The surface that the binder covered was made mostly of loops and short helical stretches. It took in the target's N-terminal segment, a run of mixed hydrophobic and polar residues farther along the chain, and several charged side chains. The target was a PH domain-containing protein from Sordariomycetes, possibly a single domain of it, and the binder was a nanobody of 113 residues.

Target sequence: MMKPLYNAFIRTHHITSRKKVQRLRHAAQVLQVDFVMLRFGGAPGLMYVESQSEEAVAEWVAAVHSLRYKDYRCLRKPSPVQAAEFGAQADANIAVERLGDGFHEIYSVAEFGKQIDLRGLRDWWQKAMGYKSE

Starting nanobody: QVQLQESGGGLVQAGGSLRLSCAASGNTSRIYQMGWYRQAPGKEREFVAAIIGGGSTKYADSVKGRFTISRDNAKNTVYLQMNSLKPEDTAVYYCASNFGLYWGQGTQVTVSS

Folding the sequences together gives this model.
């Protein structure tokens, strides 16, 4: 019980290639990544990955980088989640609203941010997006 | 699926101590965080303490120095040692895993003056 959780967060200009998304879905299956979500559509492109395997997160991020998305930036590099990064908020409906393990497409920044918040990472996300100072 | 079971709640006088336990069962291999939350009557549920993989901890300001979270990974259990209890600590205490993905049913803590 209680192995570290590793995650990463990537921004691109957009995510509109079904071929690239299928390659990333396949990479997540092969690498046995626990959870991926990406925001499909025009700007901004957003991707979030988490796993209890550091190697799986790092290799999946490398797969994203290799696909040459426009304006690629890894805003949060593969790293263990720290206790200081979790917010204090609790929501009674987290289990109902939170996406489970797997590979997910999201279609709005607001919905993507909500899933980050349901993981307790609101502050981390707001800093990564530039909504809040470091 | 993960099941969480709290125990150790009860009635205690102000200044006293209690130790809460939260036993996890089911698919515990995916647990990366355990925490304690509390809800007083008429108030929103609030964060108390958490422990994550790697062993680091976080506390609400209202309990720092009085409460200690710890774990026994062999027993799939986390503990909340509550010292110097005050009437305002009266609440139902909930155990949660993975920042609220799974919840226990709660245990009542009542601190009398």
């Amino acid at each position: 019980m209680m192995k570290p959780l590793y995650n990463a967060f990537i921004r691109t200009h957009h995510i509109t290639s079904r071929k690239k998304v299928q390659r990333l879905r396949h990479a997540a299956q092969v690498l046995q990544v626990d959870f991926v979500m990406l925001r499909f559509g025009g700007a901004p492109g957003l991707m979030y990955v988490e796993s209890q395997s550091e190697e799986a997160v790092a290799e999946w991020v490398a797969a994203v980088h290799s696909l040459r998305y426009k304006d690629y930036r890894c805003l949060r590099k593969p790293s263990p989640v720290q206790a200081a990064e979790f917010g204090a908020q609790a929501d009674a409906n987290i289990a109902v609203e939170r996406l489970g393990d797997g590979f997910h497409e999201i279609y709005s920044v607001a919905e993507f941010g909500k899933q980050i918040d349901l993981r307790g990472l609101r502050d981390w996300w707001q800093k990564a997006m530039g909504y809040k100072s470091e | 699926q993960v099941q969480l079971q709290e125990s150790g709640g009860g009635l205690v006088q102000a200044g006293g101590s209690l130790r809460l336990s939260c036993a996890a069962s089911g698919n515990t291999s995916r647990i990366y965080q355990m925490g304690w939350y509390r809800q007083a009557p008429g108030k929103e549920r609030e964060f108390v303490a958490a422990i994550i993989g790697g062993g680091s901890t976080k506390y609400a300001d209202s309990v720092k120095g009085r409460f200690t979270i710890s774990r026994d990974n062999a027993k799939n259990t986390v503990y909340l040692q509550m010292n110097s209890l005050k009437p305002e600590d009266t609440a139902v205490y909930y155990c949660a895993s993975n920042f609220g993905l799974y919840w226990g049913q709660g245990t009542q803590v009542t601190v009398s003056s």

All structures and effects described here came from computation, and none from experiment. Residues are numbered sequentially along each chain, without an antibody numbering scheme.

At the start, the binder's CDR1 lay against target Met1, Met2 and Leu5 and reached Asp34, Arg98 and Asp101. CDR2 covered target Gln82, Ala83 and Phe86, while CDR3 met a patch that included Phe86, Gln89, Arg98 and Arg119. Each variant was built on the running best and compared with it.

## Variant 1: Y32M

If Y32M was applied to the binder, binding was predicted to go down. Tyr32 in CDR1 had rested on target Leu5 and hydrogen-bonded to Arg98. Methionine, lacking both ring and hydroxyl, lay against target Ala62 in a different pose. The tyrosine probably helped to locate the binder, and it was retained.

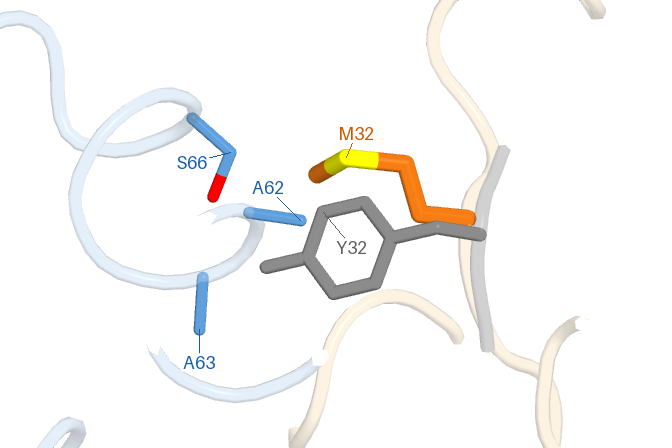
Y32M near target Ala62, Ala63 and Ser66, with the old binder laid onto the new pose (old side chain gray, new one orange, target residues blue). Here and below, any dashes link polar atoms that lie close in one sampled model; the text goes by what most predictions agree on, which may be fewer bonds.

## Variant 2: I52L

Variant I52L was predicted to be affinity-lowering. Ile52 in CDR2 had fitted against target Gln82, Ala83 and Phe86, whereas the leucine met target Leu31 and Glu59 with the binder docked differently. Since the two side chains are isomers, shape presumably mattered more than hydrophobicity. The starting design remained the running best.

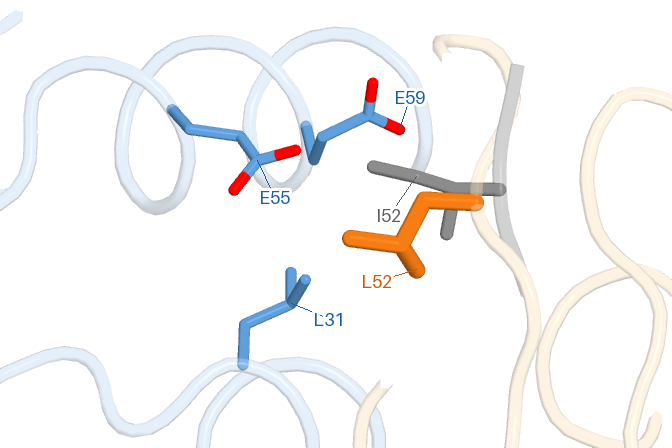
I52L near target Leu31, Glu55 and Glu59, with the old binder laid onto the new pose.

## Variant 3: R30N/F99Y

For the binder carrying R30N/F99Y, the modelled association was strongly disfavored relative to the running best. Arg30 in CDR1 had formed salt bridges with target Asp34 and Asp101, and Phe99 in CDR3 had sat among target Phe86, Gln89, Arg119 and Gly120. With a charge removed and a hydroxyl added, the binder could not be placed reliably. Neither edit could be blamed alone, and both were dropped.

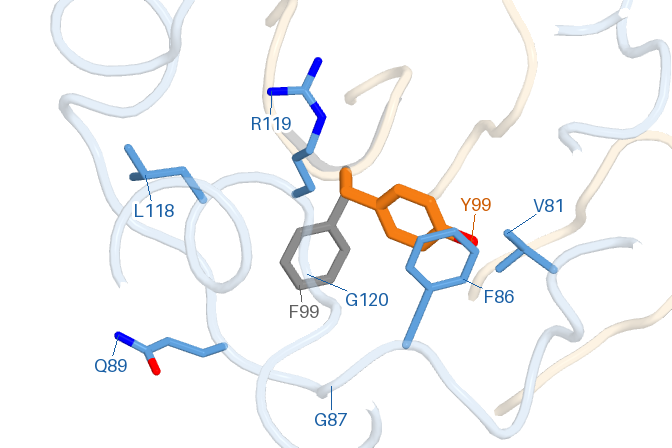
F99Y near target Phe86, Gln89, Arg119 and Gly120, with the variant laid onto the earlier pose.

## Variant 4: G100K

As I read the prediction, G100K was a gain for binding. Gly100 in CDR3 had only grazed target Ile94 and Ala95, while lysine lay against Gln89 and Ile94. Its long aliphatic stem probably covered surface that glycine left bare, outweighing a lost contact between framework Phe47 and target Ala88. This variant became the running best.

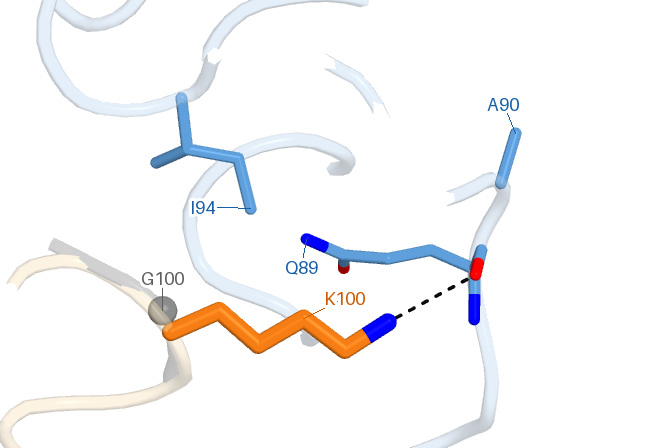
G100K with target Gln89, Ala90 and Ile94.

## Variant 5: S56R

With S56R applied, binding was expected to fall sharply. Ser56 in CDR2 had hydrogen-bonded to the backbone of target Ala83, but arginine merely brushed Gln82 and Ala83. Binder Lys58 also lost its bond to the backbone of target Phe86, and new contacts from binder Ser29 and Arg45 did not compensate. The site seemed to suit a short polar side chain, and serine stayed.

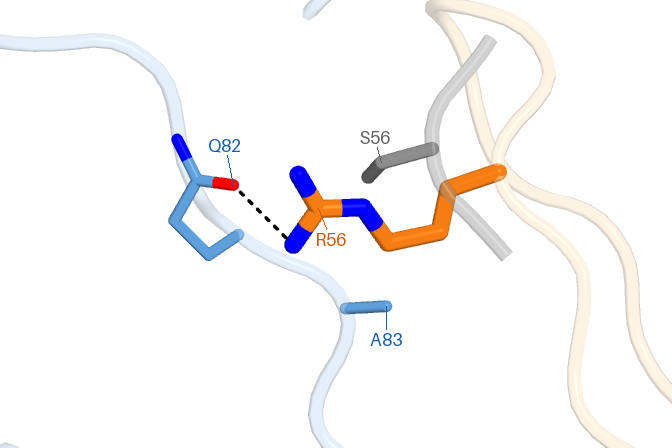
S56R with target Gln82 and Ala83.

## Variant 6: Y32Q/S56A

Variant Y32Q/S56A was computed to be strongly affinity-lowering. Glutamine removed the CDR1 ring that had rested on target Leu5, and alanine removed the CDR2 hydroxyl that had bonded to the backbone of target Ala83. No dependable pose emerged, so the new contacts were unknown, as was each edit's share of the loss. The pair was discarded.

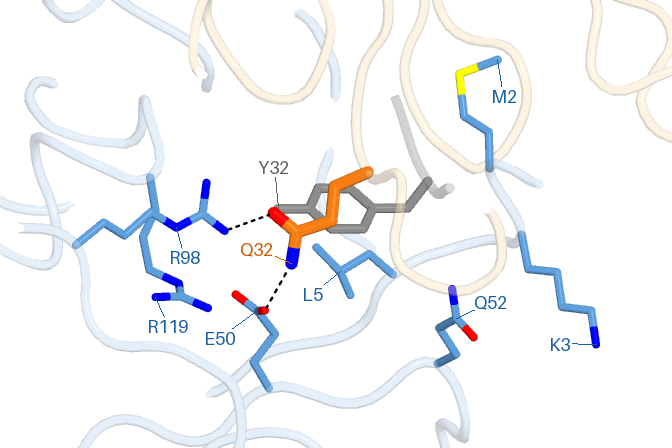
Y32Q with target Met2, Lys3, Leu5, Gln52 and Arg98.

## Variant 7: R30H

For the binder carrying R30H, the predicted association was on par with the running best. Binder Arg30 had paired with target Asp34 and Asp101 and hydrogen-bonded to Gln52. The shorter, largely neutral histidine scarcely reached target Gln52 and Asp101. The salt bridges may have contributed little net benefit, as often happens when water competes for charged groups. Arginine was kept.

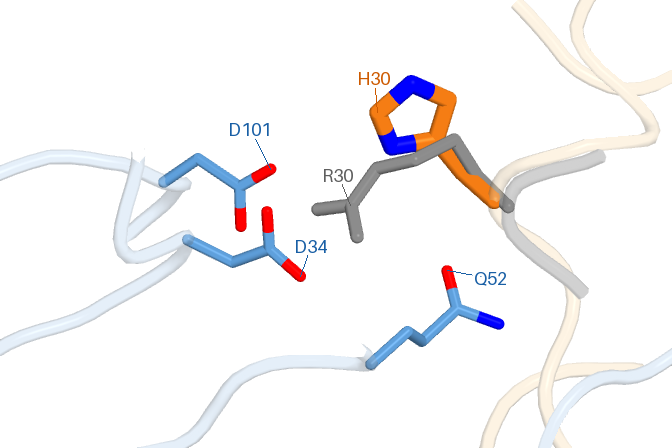
R30H with target Asp34, Gln52 and Asp101.

## Variant 8: R30N

To my eye, R30N was a non-event for predicted binding. Asparagine gave up both salt bridges and kept only a glancing contact with target Gln52, and the running best was unchanged. This tolerance cast suspicion on F99Y in the earlier R30N/F99Y pair, although that pair had been tested before the binder acquired Lys100.

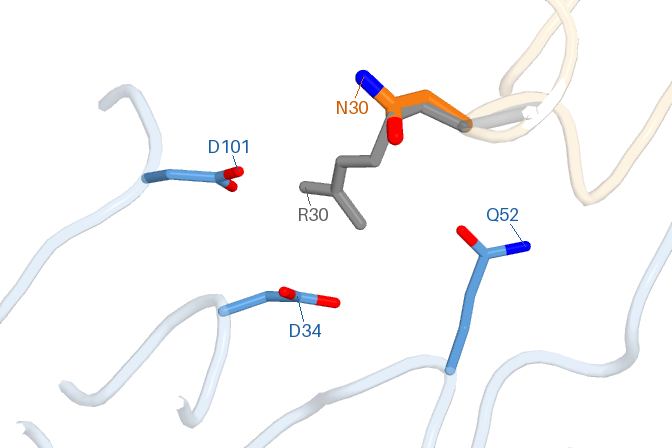
R30N with target Asp34, Gln52 and Asp101.

## Variant 9: L101I

If L101I was applied, computed binding went down. Leu101 in CDR3 had lain against target Ala95 and Arg98. Isoleucine touched target Ile94 and Arg98 instead, and binder Arg30 lost its packing against target Asp34. Branching nearer the backbone may have suited the loop less well, though these small contact changes did not clearly explain the loss. Leucine stayed.

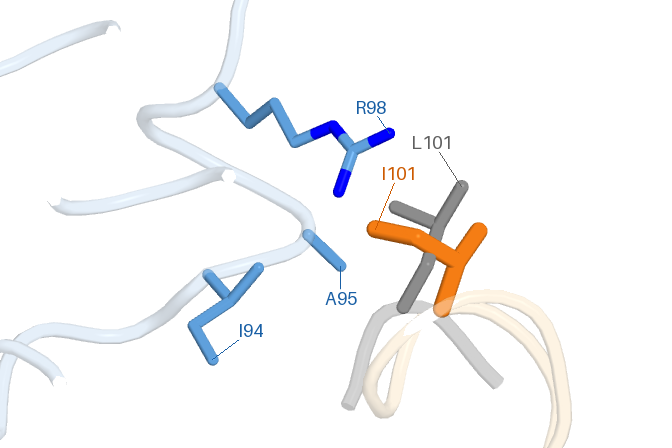
L101I with target Ile94, Ala95 and Arg98.

## Variant 10: I52P/L101F

Variant I52P/L101F was predicted to lower affinity greatly. Proline in CDR2 kept contact with target Ala83 and Phe86 but not Gln82, and binder Ser56 lost its bond to the Ala83 backbone. Phenylalanine in CDR3 met target Ala95 and Arg98, as leucine had. Proline may have distorted its loop, or the ring may have fitted poorly, but the two effects could not be separated. Neither edit was kept.

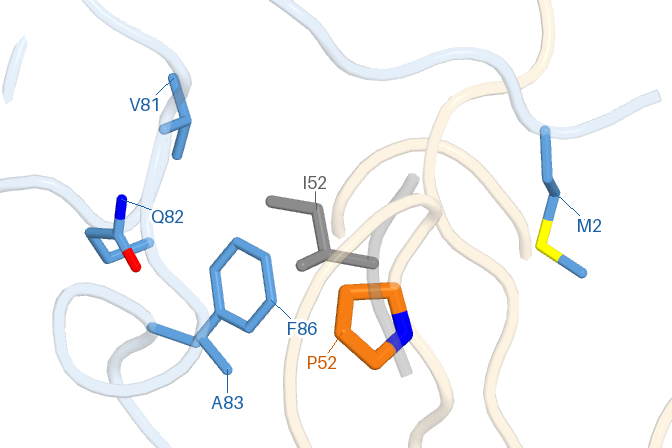
I52P with target Gln82, Ala83 and Phe86.

## Variant 11: R30K/F99V

For the binder carrying R30K/F99V, the modelled association was favored over the running best. Lys30 in CDR1 preserved the salt bridges to target Asp34 and Asp101, though not the bond to Gln52. Val99 in CDR3 kept target Phe86 and Arg119 as neighbours but gave up packing against Gln89 and Gly120. Elsewhere, binder Ser56 gained a hydrogen bond to target Gln82, and binder Leu101 drew away from target Ala95.

The smaller valine may have let the loops settle better, but neither edit was tested alone. Both joined G100K in the running best.

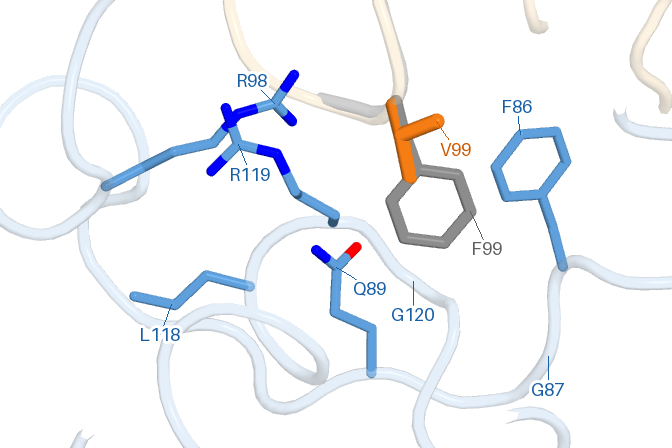
F99V with target Phe86, Gln89, Arg119 and Gly120.

## Variant 12: I52T

The way I saw it, I52T was a predicted gain for binding. Binder Ile52 had touched target Val81, Gln82, Ala83 and Phe86, and threonine kept only Ala83 and Phe86. Binder Tyr32 and Gln33, however, now closed on target Phe86, and binder Ile31 formed a backbone-to-backbone hydrogen bond with target Lys3. Binder Ile51 lost contact with target Met2.

Threonine retains the beta branch that leucine lacks but is smaller than isoleucine, which plausibly let CDR1 draw closer. The edit was carried forward.

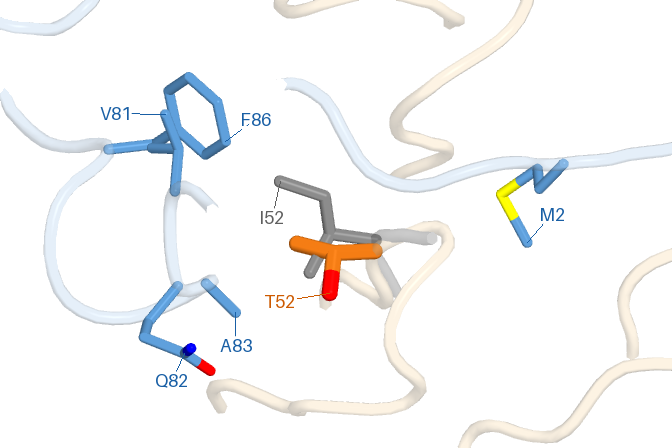
I52T with target Val81, Gln82, Ala83 and Phe86.

## Variant 13: I31V

If I31V was applied, binding was expected to stay flat. Like isoleucine, valine at this CDR1 position rested on target Met2 and used its backbone to bond to target Lys3 and Gln52. The extra carbon of isoleucine appeared dispensable, but removing it brought no advantage, and the running best stood.

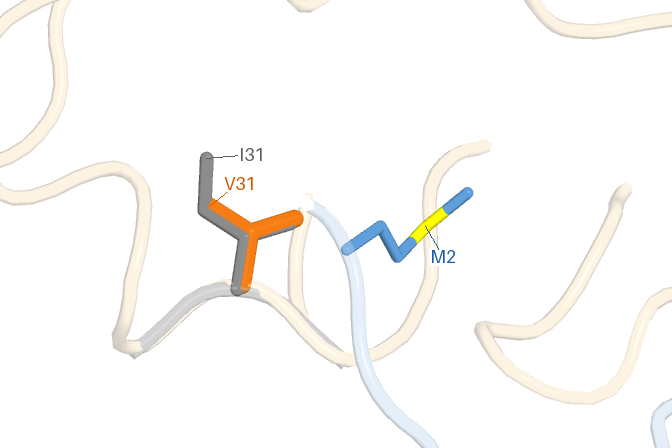
I31V with target Met2.

## Variant 14: I31Y

Variant I31Y was modelled as strongly affinity-lowering. Tyrosine hardly touched target Met2 and Lys3, the backbone hydrogen bonds at this position disappeared, and the pose shifted. Binder Tyr32 lost its contacts with target Phe86 and Arg98, and binder Lys58 lost its bond to Phe86, although binder Ala50 moved against that residue. The ring was probably too bulky for a site that accepted isoleucine and valine, and the edit was dropped.

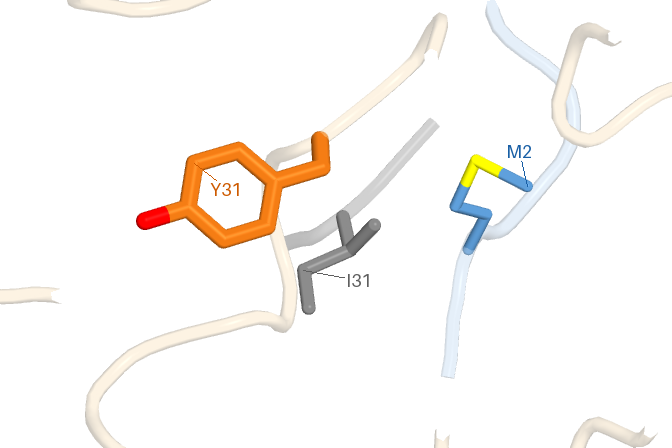
I31Y with target Met2.

## Variant 15: G53D/L101F

For the binder carrying G53D/L101F, the computed association was heavily disfavored. Gly53 in CDR2 had skimmed target Met2, Lys3 and Pro4, and Leu101 in CDR3 had leaned on target Ile94 and Arg98. The variant had no trustworthy pose, so its contacts offered no explanation. L101F had now appeared in two large losses, though never alone, and a charged replacement for glycine could also have been responsible. Both edits were set aside.

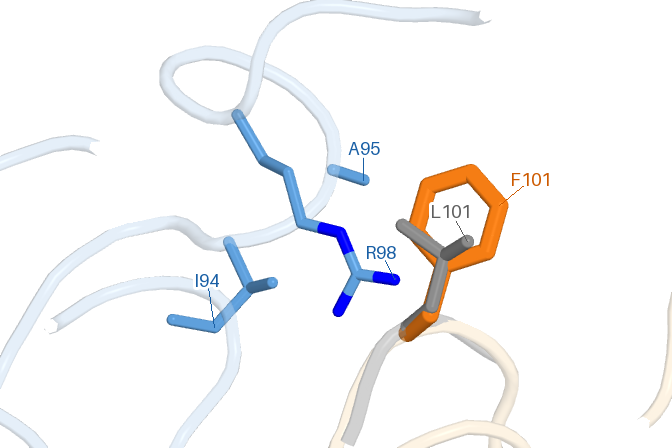
L101F near target Ile94, Ala95 and Arg98, with the variant laid onto the earlier pose.

## Variant 16: G54V

On my reading, G54V made no real difference to predicted binding. Gly54 in CDR2 had made only slight contact with target Pro4. Valine settled against target Pro4 and Pro80, and binder Ile51 regained target Met2. The added packing brought no evident benefit, perhaps because replacing a flexible glycine had its own cost. Glycine was retained.

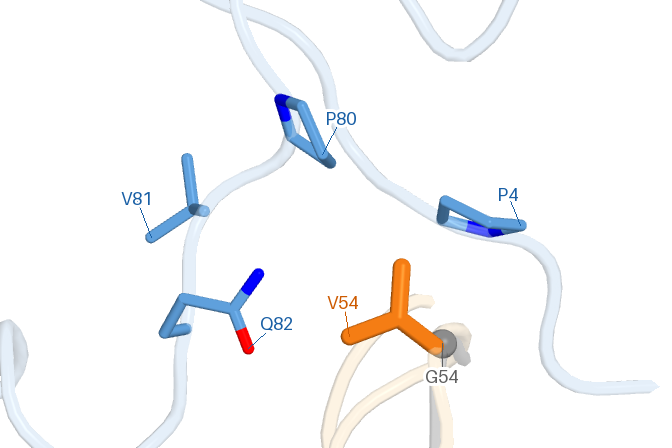
G54V with target Pro4, Pro80, Val81 and Gln82.

## Variant 17: V99F/L101Q

With V99F/L101Q applied to CDR3, binding was predicted to go down. The restored phenylalanine spread over target Phe86, Gly87, Leu118, Arg119 and Gly120, but valine's backbone hydrogen bond to target Gln89 was lost. The polar glutamine kept target Arg98 and let go of Ile94. Either loss may have mattered, and new framework contacts with target Ala88 and Ala90 did not make up the difference. The pair was not adopted.

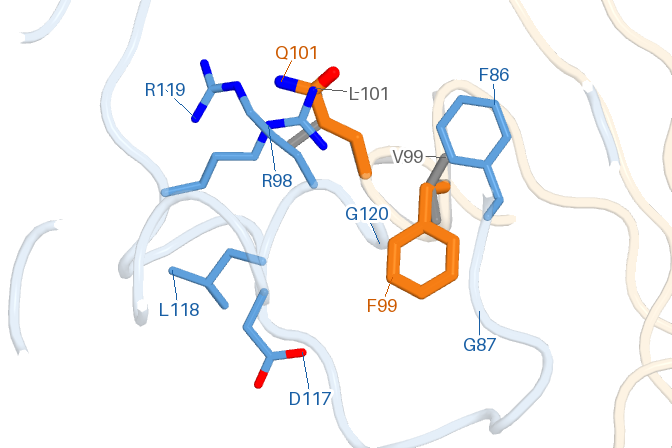
V99F/L101Q with target Phe86, Gly87, Arg98, Leu118 and Arg119.

## Variant 18: G54A/L101P

Variant G54A/L101P was computed to be affinity-lowering. Alanine in CDR2 packed against target Pro4, but proline in CDR3 made no lasting contact where leucine had met target Ile94 and Arg98. The pose shifted, bringing new contacts with target Ala84, Glu85 and the Phe86 backbone, while binder Ile31 lost its backbone bonds and binder Thr52 left Phe86. Since binder position 54 had tolerated valine, proline was the likelier cause, though it was not isolated. Neither edit was kept.

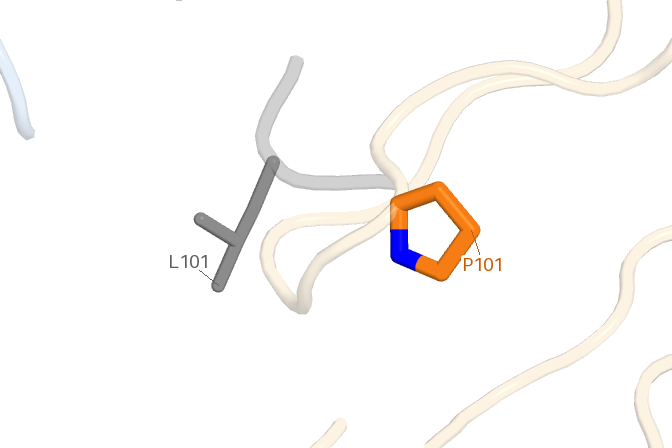
L101P, with the old binder laid onto the new pose and no target residue close enough to be drawn.

## The design and its target

The best design overall carried R30K/I52T/F99V/G100K. It was predicted to bind far better than the starting nanobody, and its interface was modelled with confidence.

Final sequence: QVQLQESGGGLVQAGGSLRLSCAASGNTSKIYQMGWYRQAPGKEREFVAAITGGGSTKYADSVKGRFTISRDNAKNTVYLQMNSLKPEDTAVYYCASNVKLYWGQGTQVTVSS

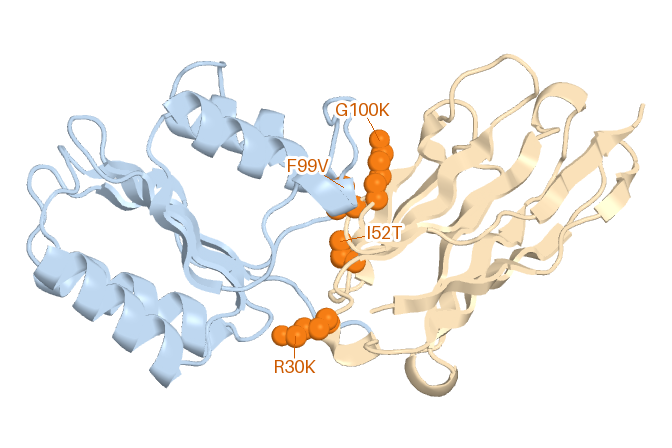
The whole final complex, with the target pale blue, the binder pale orange and the side chains that differ from the start as orange spheres.

The predictions favored a binder that gathered all three CDRs around target Phe86, using Tyr32, Gln33, Thr52, Lys58 and Val99, while CDR1 also held the target's N-terminal segment. In CDR1, they favored a compact aliphatic residue at position 31, against target Met2, and tyrosine at 32, against target Leu5 and Arg98. Binder position 30 was permissive despite its salt bridges.

In CDR2, the preference was for a small beta-branched side chain at 52 and for serine at 56, within reach of the target backbone, while position 54 tolerated valine. In CDR3, the best combination had valine at 99, whose benefit was seen only together with binder Lys30, lysine at 100 against target Gln89, and leucine at 101 against target Ile94 and Arg98.

The predictions disfavored bulky replacements at binder positions 31 and 56, leucine at 52, and every variant that gave up Tyr32 or Leu101, although most of those carried a second edit. A larger footprint was no guarantee of better predicted binding, and the favored side chains were those that appeared to let neighbouring loops keep their hydrogen bonds to the target.